Side-Chain Changes in a Minibinder Designed Against a TIGR01244 Family Phosphatase

The starting design was a helical minibinder of 89 residues, modelled against a patch of helices and loops on its target, a TIGR01244 family phosphatase from Rhodobacterales.

Target sequence: MQPNKISDKYFVSPQIEATQIKDFAEAGFGKIICNRPNEEISRELHSNVMANAAESAGIAFDFLPLTLQRMNAEIIAKQRLLIEEADGPVLAYCESGTRCAVIWAFLQAGNMASDDILQATANAGYNLEGLHLMLD

Starting binder sequence: MSAEEKLEEIIKLLKKLKEEAEEAIKADTPGSRNQLRQIIDEGYLYGLILLEILKNIKDEKIKEEAKKFGEEMVAELKRLHDDYVAEHQ

Predicted structure:
Amino acid sequence: MQPNKISDKYFVSPQIEATQIKDFAEAGFGKIICNRPNEEISRELHSNVMANAAESAGIAFDFLPLTLQRMNAEIIAKQRLLIEEADGPVLAYCESGTRCAVIWAFLQAGNMASDDILQATANAGYNLEGLHLMLD
Amino acid sequence: MSAEEKLEEIIKLLKKLKEEAEEAIKADTPGSRNQLRQIIDEGYLYGLILLEILKNIKDEKIKEEAKKFGEEMVAELKRLHDDYVAEHQ
């Protein structure tokens, strides 16, 4: 499965498997960010397992669990920092990729026109029309 | 946009999501399961946006009715998804 491109620097995906991480490293991703809380998924896909697979594949891995209820300025700033620190494109994942796309949209608020933000997420397959009510 | 206008818009978007979920179920294509999963995520997001909009609504009757509507719509989207998954295992 191909990650969904939002920008040259930021790709999103539904839940990935540990066995895919080597392929992402070989594709040139500089970092994987797990945005999915461990409480949502079975132990074999928890962040520690995925981090070990990333270490074995030689790709950076960060864990920043997101829920839409806690997507505040602090969490947004942490995600921005993790993306900026990466040596190459970032692949972020959660259950469907939706939370990863939403936090990216908030990162771009004030830096990009809202229509351009929503076009980028739509091009990646995430139709987040209602976000304009928060971005403008 | 006034808070009331934003509320009307987010309610329309939630109703549209339900229609899209019903269409995806009826179409029953290889992509329908993924569509329904994204629709649930969108529904939950729009439910949270609705709650944020309500902070700026002063009419308590409107707030209570809108909150109940949002909760019921999110639950209905989840039910539609769960029923579809159970039928197409």

The binder's second helix supplied much of the interface. Its Leu45, Leu48 and Ile49 covered a hydrophobic surface formed by target Leu68, Val102, Leu131 and Met134, and its Gln38 rested against target Tyr126. Hydrogen bonds ran from binder Asp41 to target Ser96, from binder Tyr44 to target Gln69, and from binder Tyr46 to the target backbone at Glu129 and Gly130. The first helix lay along target Glu129, His132 and Leu133.

All structures and outcomes here were computed, and none was confirmed by experiment. Each design was made from, and compared with, the best one so far, called the baseline. Mutations always refer to the binder.

K16Y was predicted to be neutral for binding relative to the starting baseline. Lys16, in the first helix, had formed a salt bridge with target Glu129, whereas the tyrosine found no lasting partner. The ion pair apparently contributed little, as is common when water can solvate both charges. The lysine was retained.

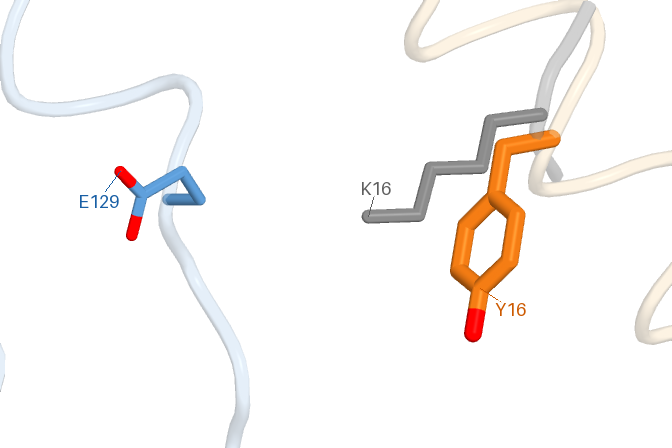
K16Y near target Glu129, with the old side chain in gray, the new one in orange and the target in blue. The close-ups each come from a single predicted structure, whose polar contacts are dashed; a bond that most other predictions lack is treated as absent in the text.

For Q38N, predicted binding deteriorated. Asparagine keeps the amide of glutamine but is one methylene shorter, and it gave up the contact with target Tyr126 while only grazing Ser96 and Thr98. Packing was also lost between binder Glu9 and target His132, and between binder Leu45 and target Leu68. Position 38 seemed to need enough length to reach the aromatic ring, and the baseline stood.

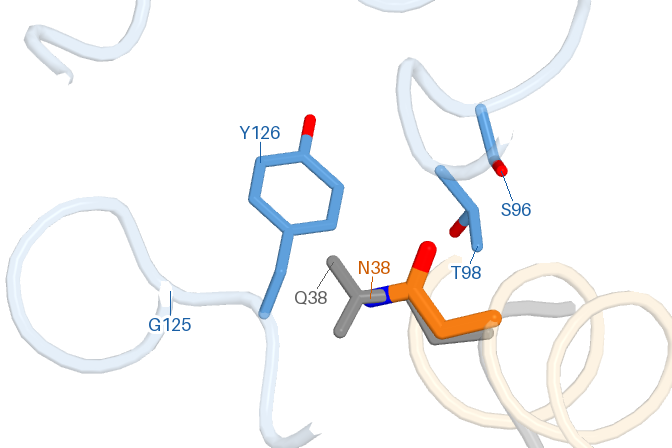
Q38N with target Ser96, Thr98, Gly125 and Tyr126.

According to the model, E9V and L45A together greatly diminished binding. In the first helix, Val9 still touched target Leu133 but lacked the glutamate's hydrogen bond to His132. In the second, Ala45 reached only target Val102, where leucine had also met Leu68 and Leu131. The binder shifted on the target, gaining contacts through its Lys6 and Leu48 but losing the Gln38 packing and the hydrogen bonds from Tyr46. A hollow in the hydrophobic center was a plausible cause, although the effects of the two mutations could not be separated. Neither was kept.

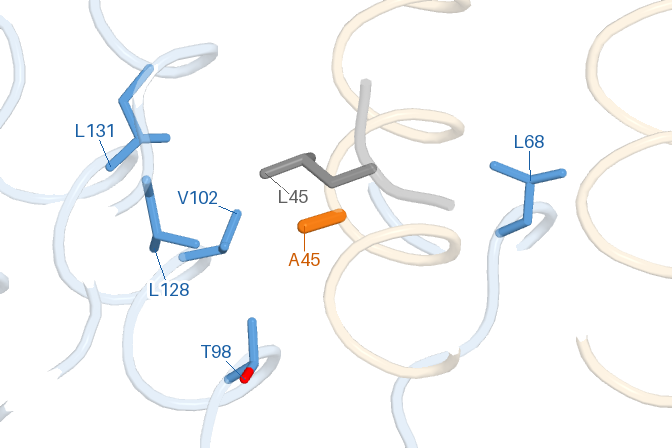
L45A among target Leu68, Thr98, Val102, Leu128 and Leu131.

Incorporating M1L did not appreciably alter the predicted affinity. The binder's terminal methionine had leaned on target Leu133, while leucine merely brushed that residue and His132. Chain ends are often mobile, which may explain why a looser contact mattered so little. Met1 remained.

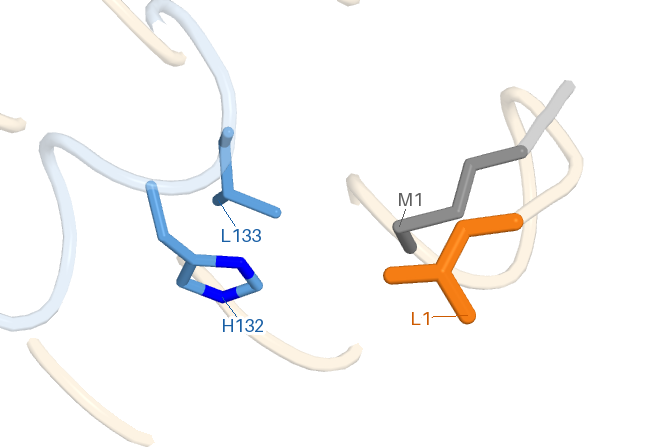
M1L beside target His132 and Leu133.

With Q38M swapped in, the design was expected to bind much like the baseline, which was left unchanged. Methionine lay against target Tyr126 just as glutamine had. Taken with the asparagine result, this suggested that reach mattered more than the amide at position 38, since two long side chains of different polarity served about equally well.

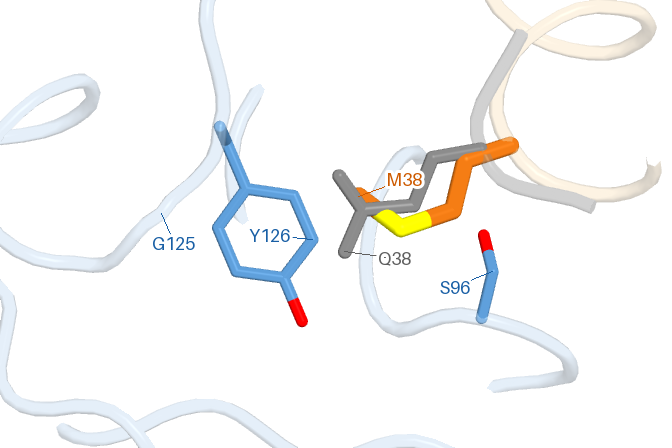
Q38M with target Ser96, Gly125 and Tyr126.

The computation for I53W gave far weaker binding. Ile53, in the second helix, had only skimmed target Leu133, and the tryptophan made no stable contact with the target. Elsewhere, binder Glu9 and Glu52 lost their packing against target His132 and Met134, respectively, and binder Tyr46 lost its hydrogen bond to target Glu129, although binder Glu42 gained contact with target Leu128. The contacts alone did not explain so large a penalty, but the bulky indole may have disturbed the way the helices sat. The mutation was discarded.

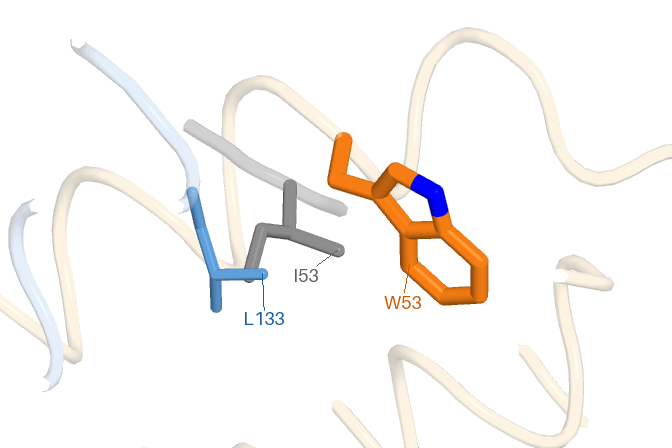
I53W near target Leu133.

I40K was predicted to be beneficial for binding. Ile40, in the second helix, had made no persistent contact with the target, but lysine formed a salt bridge with Glu95 in a target loop. A long, positively charged side chain probably suited this site, where binder Asp41 already placed a negative charge near the same glutamate. The gain came despite lost packing between binder Glu9 and target Leu133, and between binder Leu45 and target Val102. This design became the baseline.

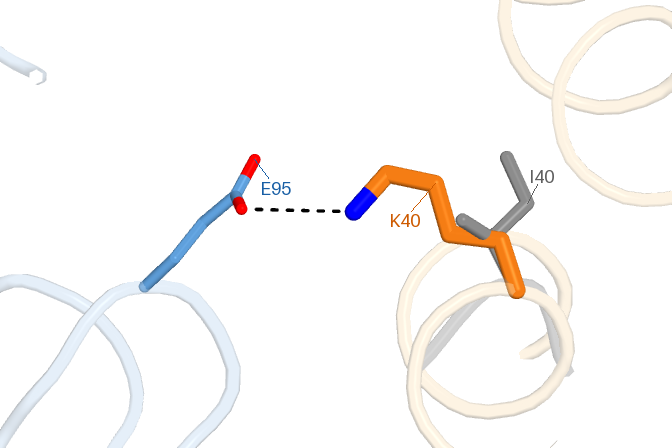
I40K and target Glu95.

For E42I, predicted binding improved over the new baseline. Glu42, also in the second helix, had made only glancing contact with target Asn127 and Leu128, whereas isoleucine settled against Leu128. A branched hydrocarbon can cover a leucine without the cost of stripping water from a carboxylate, which likely accounted for the difference. E42I was carried forward with I40K.

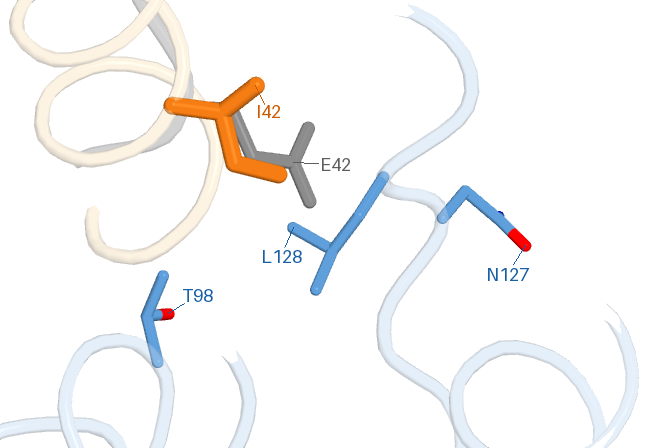
E42I with target Thr98, Asn127 and Leu128.

The model indicated that Q38M combined with D41P sharply diminished binding. Met38 preserved the contact with target Tyr126. Pro41 still touched target Thr98 but lost the aspartate's hydrogen bond to Ser96, and binder Arg37 no longer lay against target Glu95. Because Q38M alone had been neutral on an earlier baseline, proline was the likelier cause. It lacks a backbone amide hydrogen and tends to distort a helix, a cost that could outweigh removing a negative charge near target Glu95. The pair was rejected.

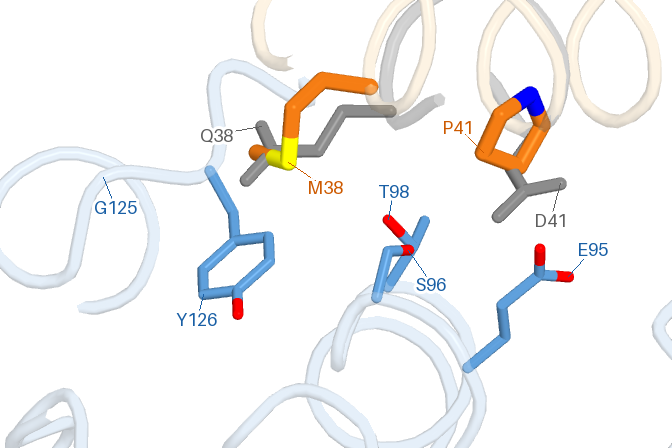
D41P and Q38M with target Glu95, Ser96, Thr98 and Tyr126.

Introducing K67V left the predicted affinity about where it was. Position 67 lay in the binder's third helix, and neither lysine nor valine engaged the target from there. With no contact to gain or lose, a neutral result was reasonable, and the baseline kept its lysine.

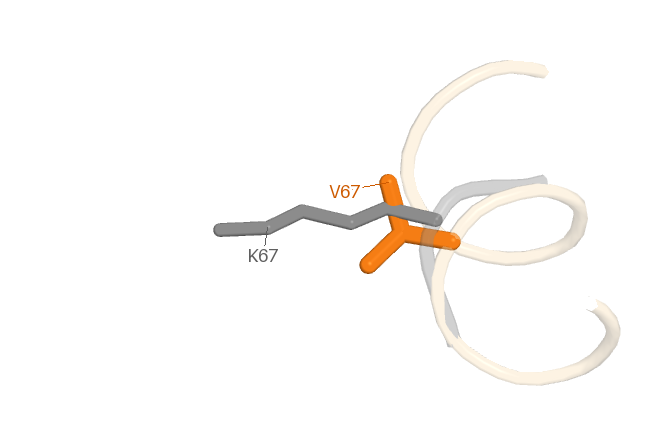
K67V, with no target residue close enough to be drawn.

With Y44L and I49M swapped in, the design ended up a stronger binder in the model. Leu44 maintained the tyrosine's contact with target Leu68 but gave up both packing and hydrogen bonding with Gln69. Met49 touched target Leu131, Leu133 and Met134, as Ile49 had in the baseline. Binder Arg37 and Glu52 lost contact with target Ser96 and Met134, respectively, and the hydrogen bond from binder Tyr46 to target Glu129 disappeared. These changes did not explain the improvement. The new side chains may have fitted the hydrophobic surface more comfortably, but neither could be credited alone. Both entered the baseline.

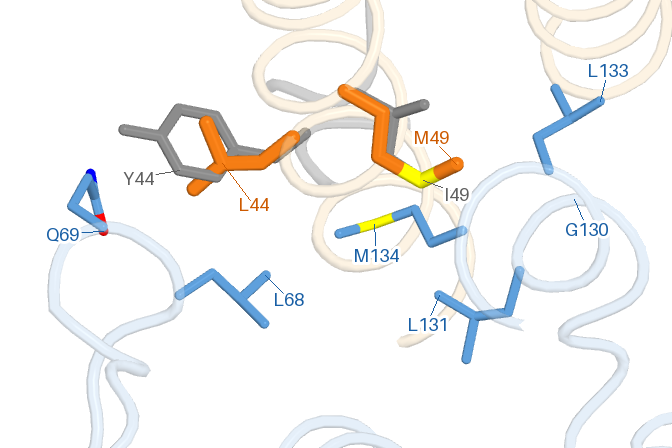
Y44L and I49M with target Leu68, Gln69, Leu131, Leu133 and Met134.

Computed binding for E52I was essentially unaltered. Glu52 no longer had a regular partner on the target in this baseline, and isoleucine restored a contact with target Met134. That methionine was already engaged by binder Met49, so further coverage may have added little. The mutation was not adopted.

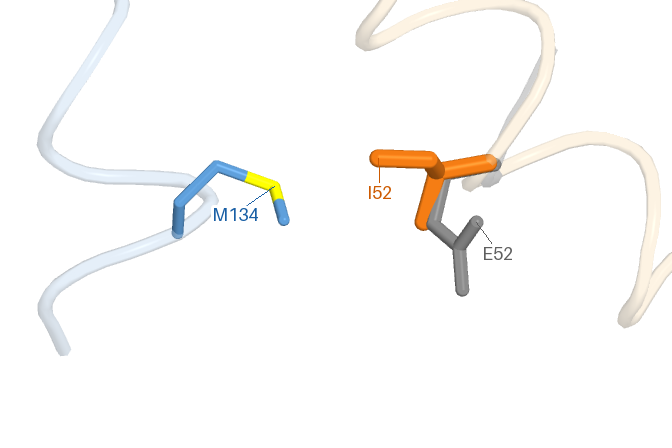
E52I beside target Met134.

R37A was likely, by the prediction, to benefit binding. Alanine touched target Glu95, as arginine had, and the informative change occurred one turn along the second helix, where binder Asp41 now met target Arg99 and formed a salt bridge with it. Removing a bulky positive side chain may have allowed this pair to form, even though binder Lys40 also came near the like charge of that arginine. Alanine's preference for helices could have helped as well. R37A joined the baseline.

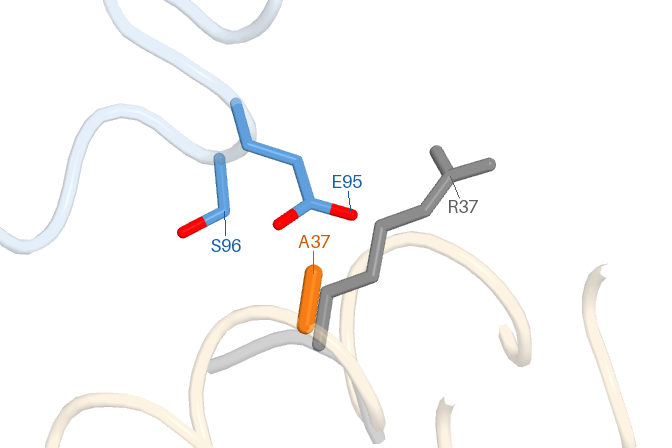
R37A with target Glu95 and Ser96.

For L13H, predicted binding persisted almost unchanged. Leu13, in the first helix, had rested on target Glu129, and histidine touched both Glu129 and Gly130. Binder Asp41 gained a contact with target Leu68, while binder Lys16 lost its salt bridge to target Glu129. These changes were presumably either minor or offsetting, and Leu13 stayed.

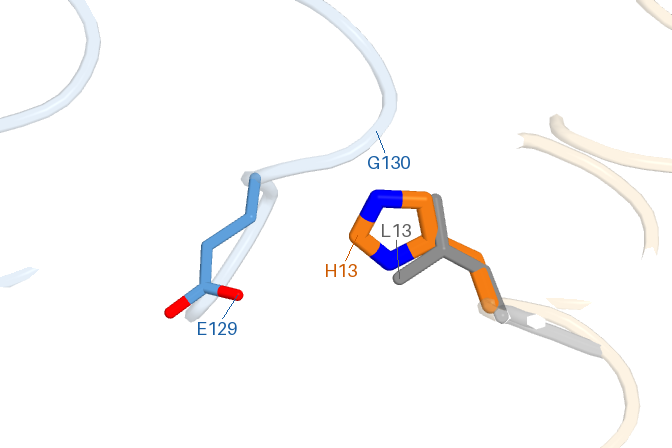
L13H near target Glu129 and Gly130.

From the model, K40M appeared to have little effect on binding. Methionine lost the salt bridge to target Glu95 and only grazed that residue. However, it also removed the positive charge near target Arg99, and binder Asp41 no longer sat close to target Glu95. Lost attraction and relieved repulsion may have roughly cancelled, so the salt bridge that accompanied the earlier gain was dispensable in this setting. The baseline kept Lys40.

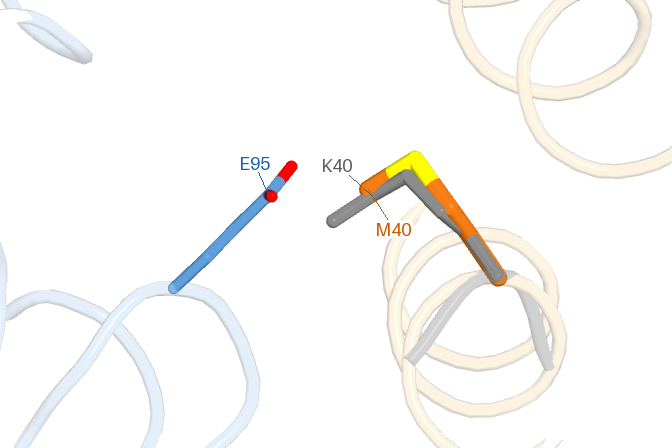
K40M and target Glu95.

Incorporating I10V made no clear difference to the expected affinity. Ile10, in the first helix, had pressed against target Leu133, which the smaller valine scarcely reached. Other binder residues also surrounded that leucine and may have made the trimming easy to tolerate. The baseline was unchanged.

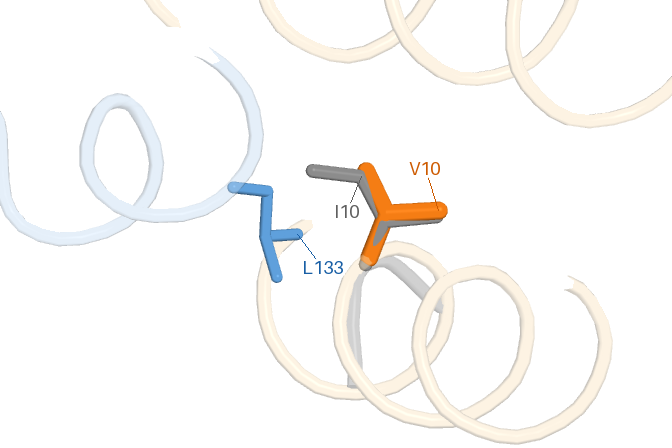
I10V beside target Leu133.

The best design overall therefore carried R37A, I40K, E42I, Y44L and I49M, all in the second helix. It was predicted to bind far better than the starting design, and its interface was modelled with confidence.

Final binder sequence: MSAEEKLEEIIKLLKKLKEEAEEAIKADTPGSRNQLAQIKDIGLLYGLMLLEILKNIKDEKIKEEAKKFGEEMVAELKRLHDDYVAEHQ

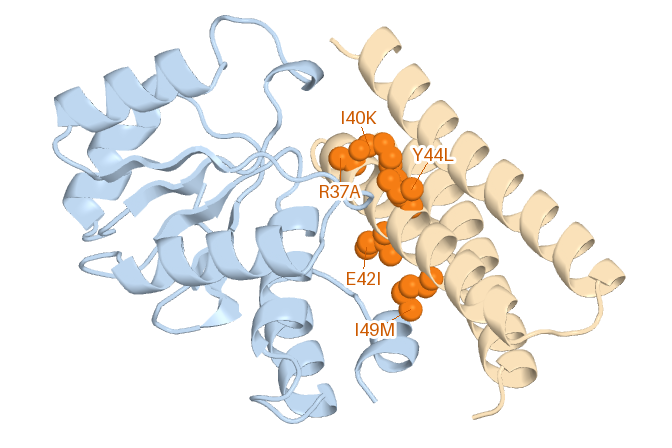
The whole final complex, with the target in pale blue, the binder in pale orange and the side chains that differ from the start as orange spheres.

For this target, the predictions favored an intact second helix presenting a broad nonpolar face. Binder Ile42 met target Leu128, binder Leu44 and Leu48 met target Leu68, and binder Leu45 and Met49 together covered target Val102, Leu131 and Met134. Beside that face, position 38 was best served by a side chain long enough to reach target Tyr126, and binder Tyr46 retained a hydrogen bond to the backbone of target Gly130. Near target Glu95 and Arg99, the favored binder had a small residue at 37, an aspartate at 41 to pair with the arginine, and lysine or methionine at 40.

The substitutions tried at binder positions 1, 10, 13, 16, 52 and 67 made little predicted difference. The changes to avoid, according to the model, were a shortened side chain at 38, a bulky aromatic at 53, most likely a proline at 41, and the combined trimming of Glu9 and Leu45.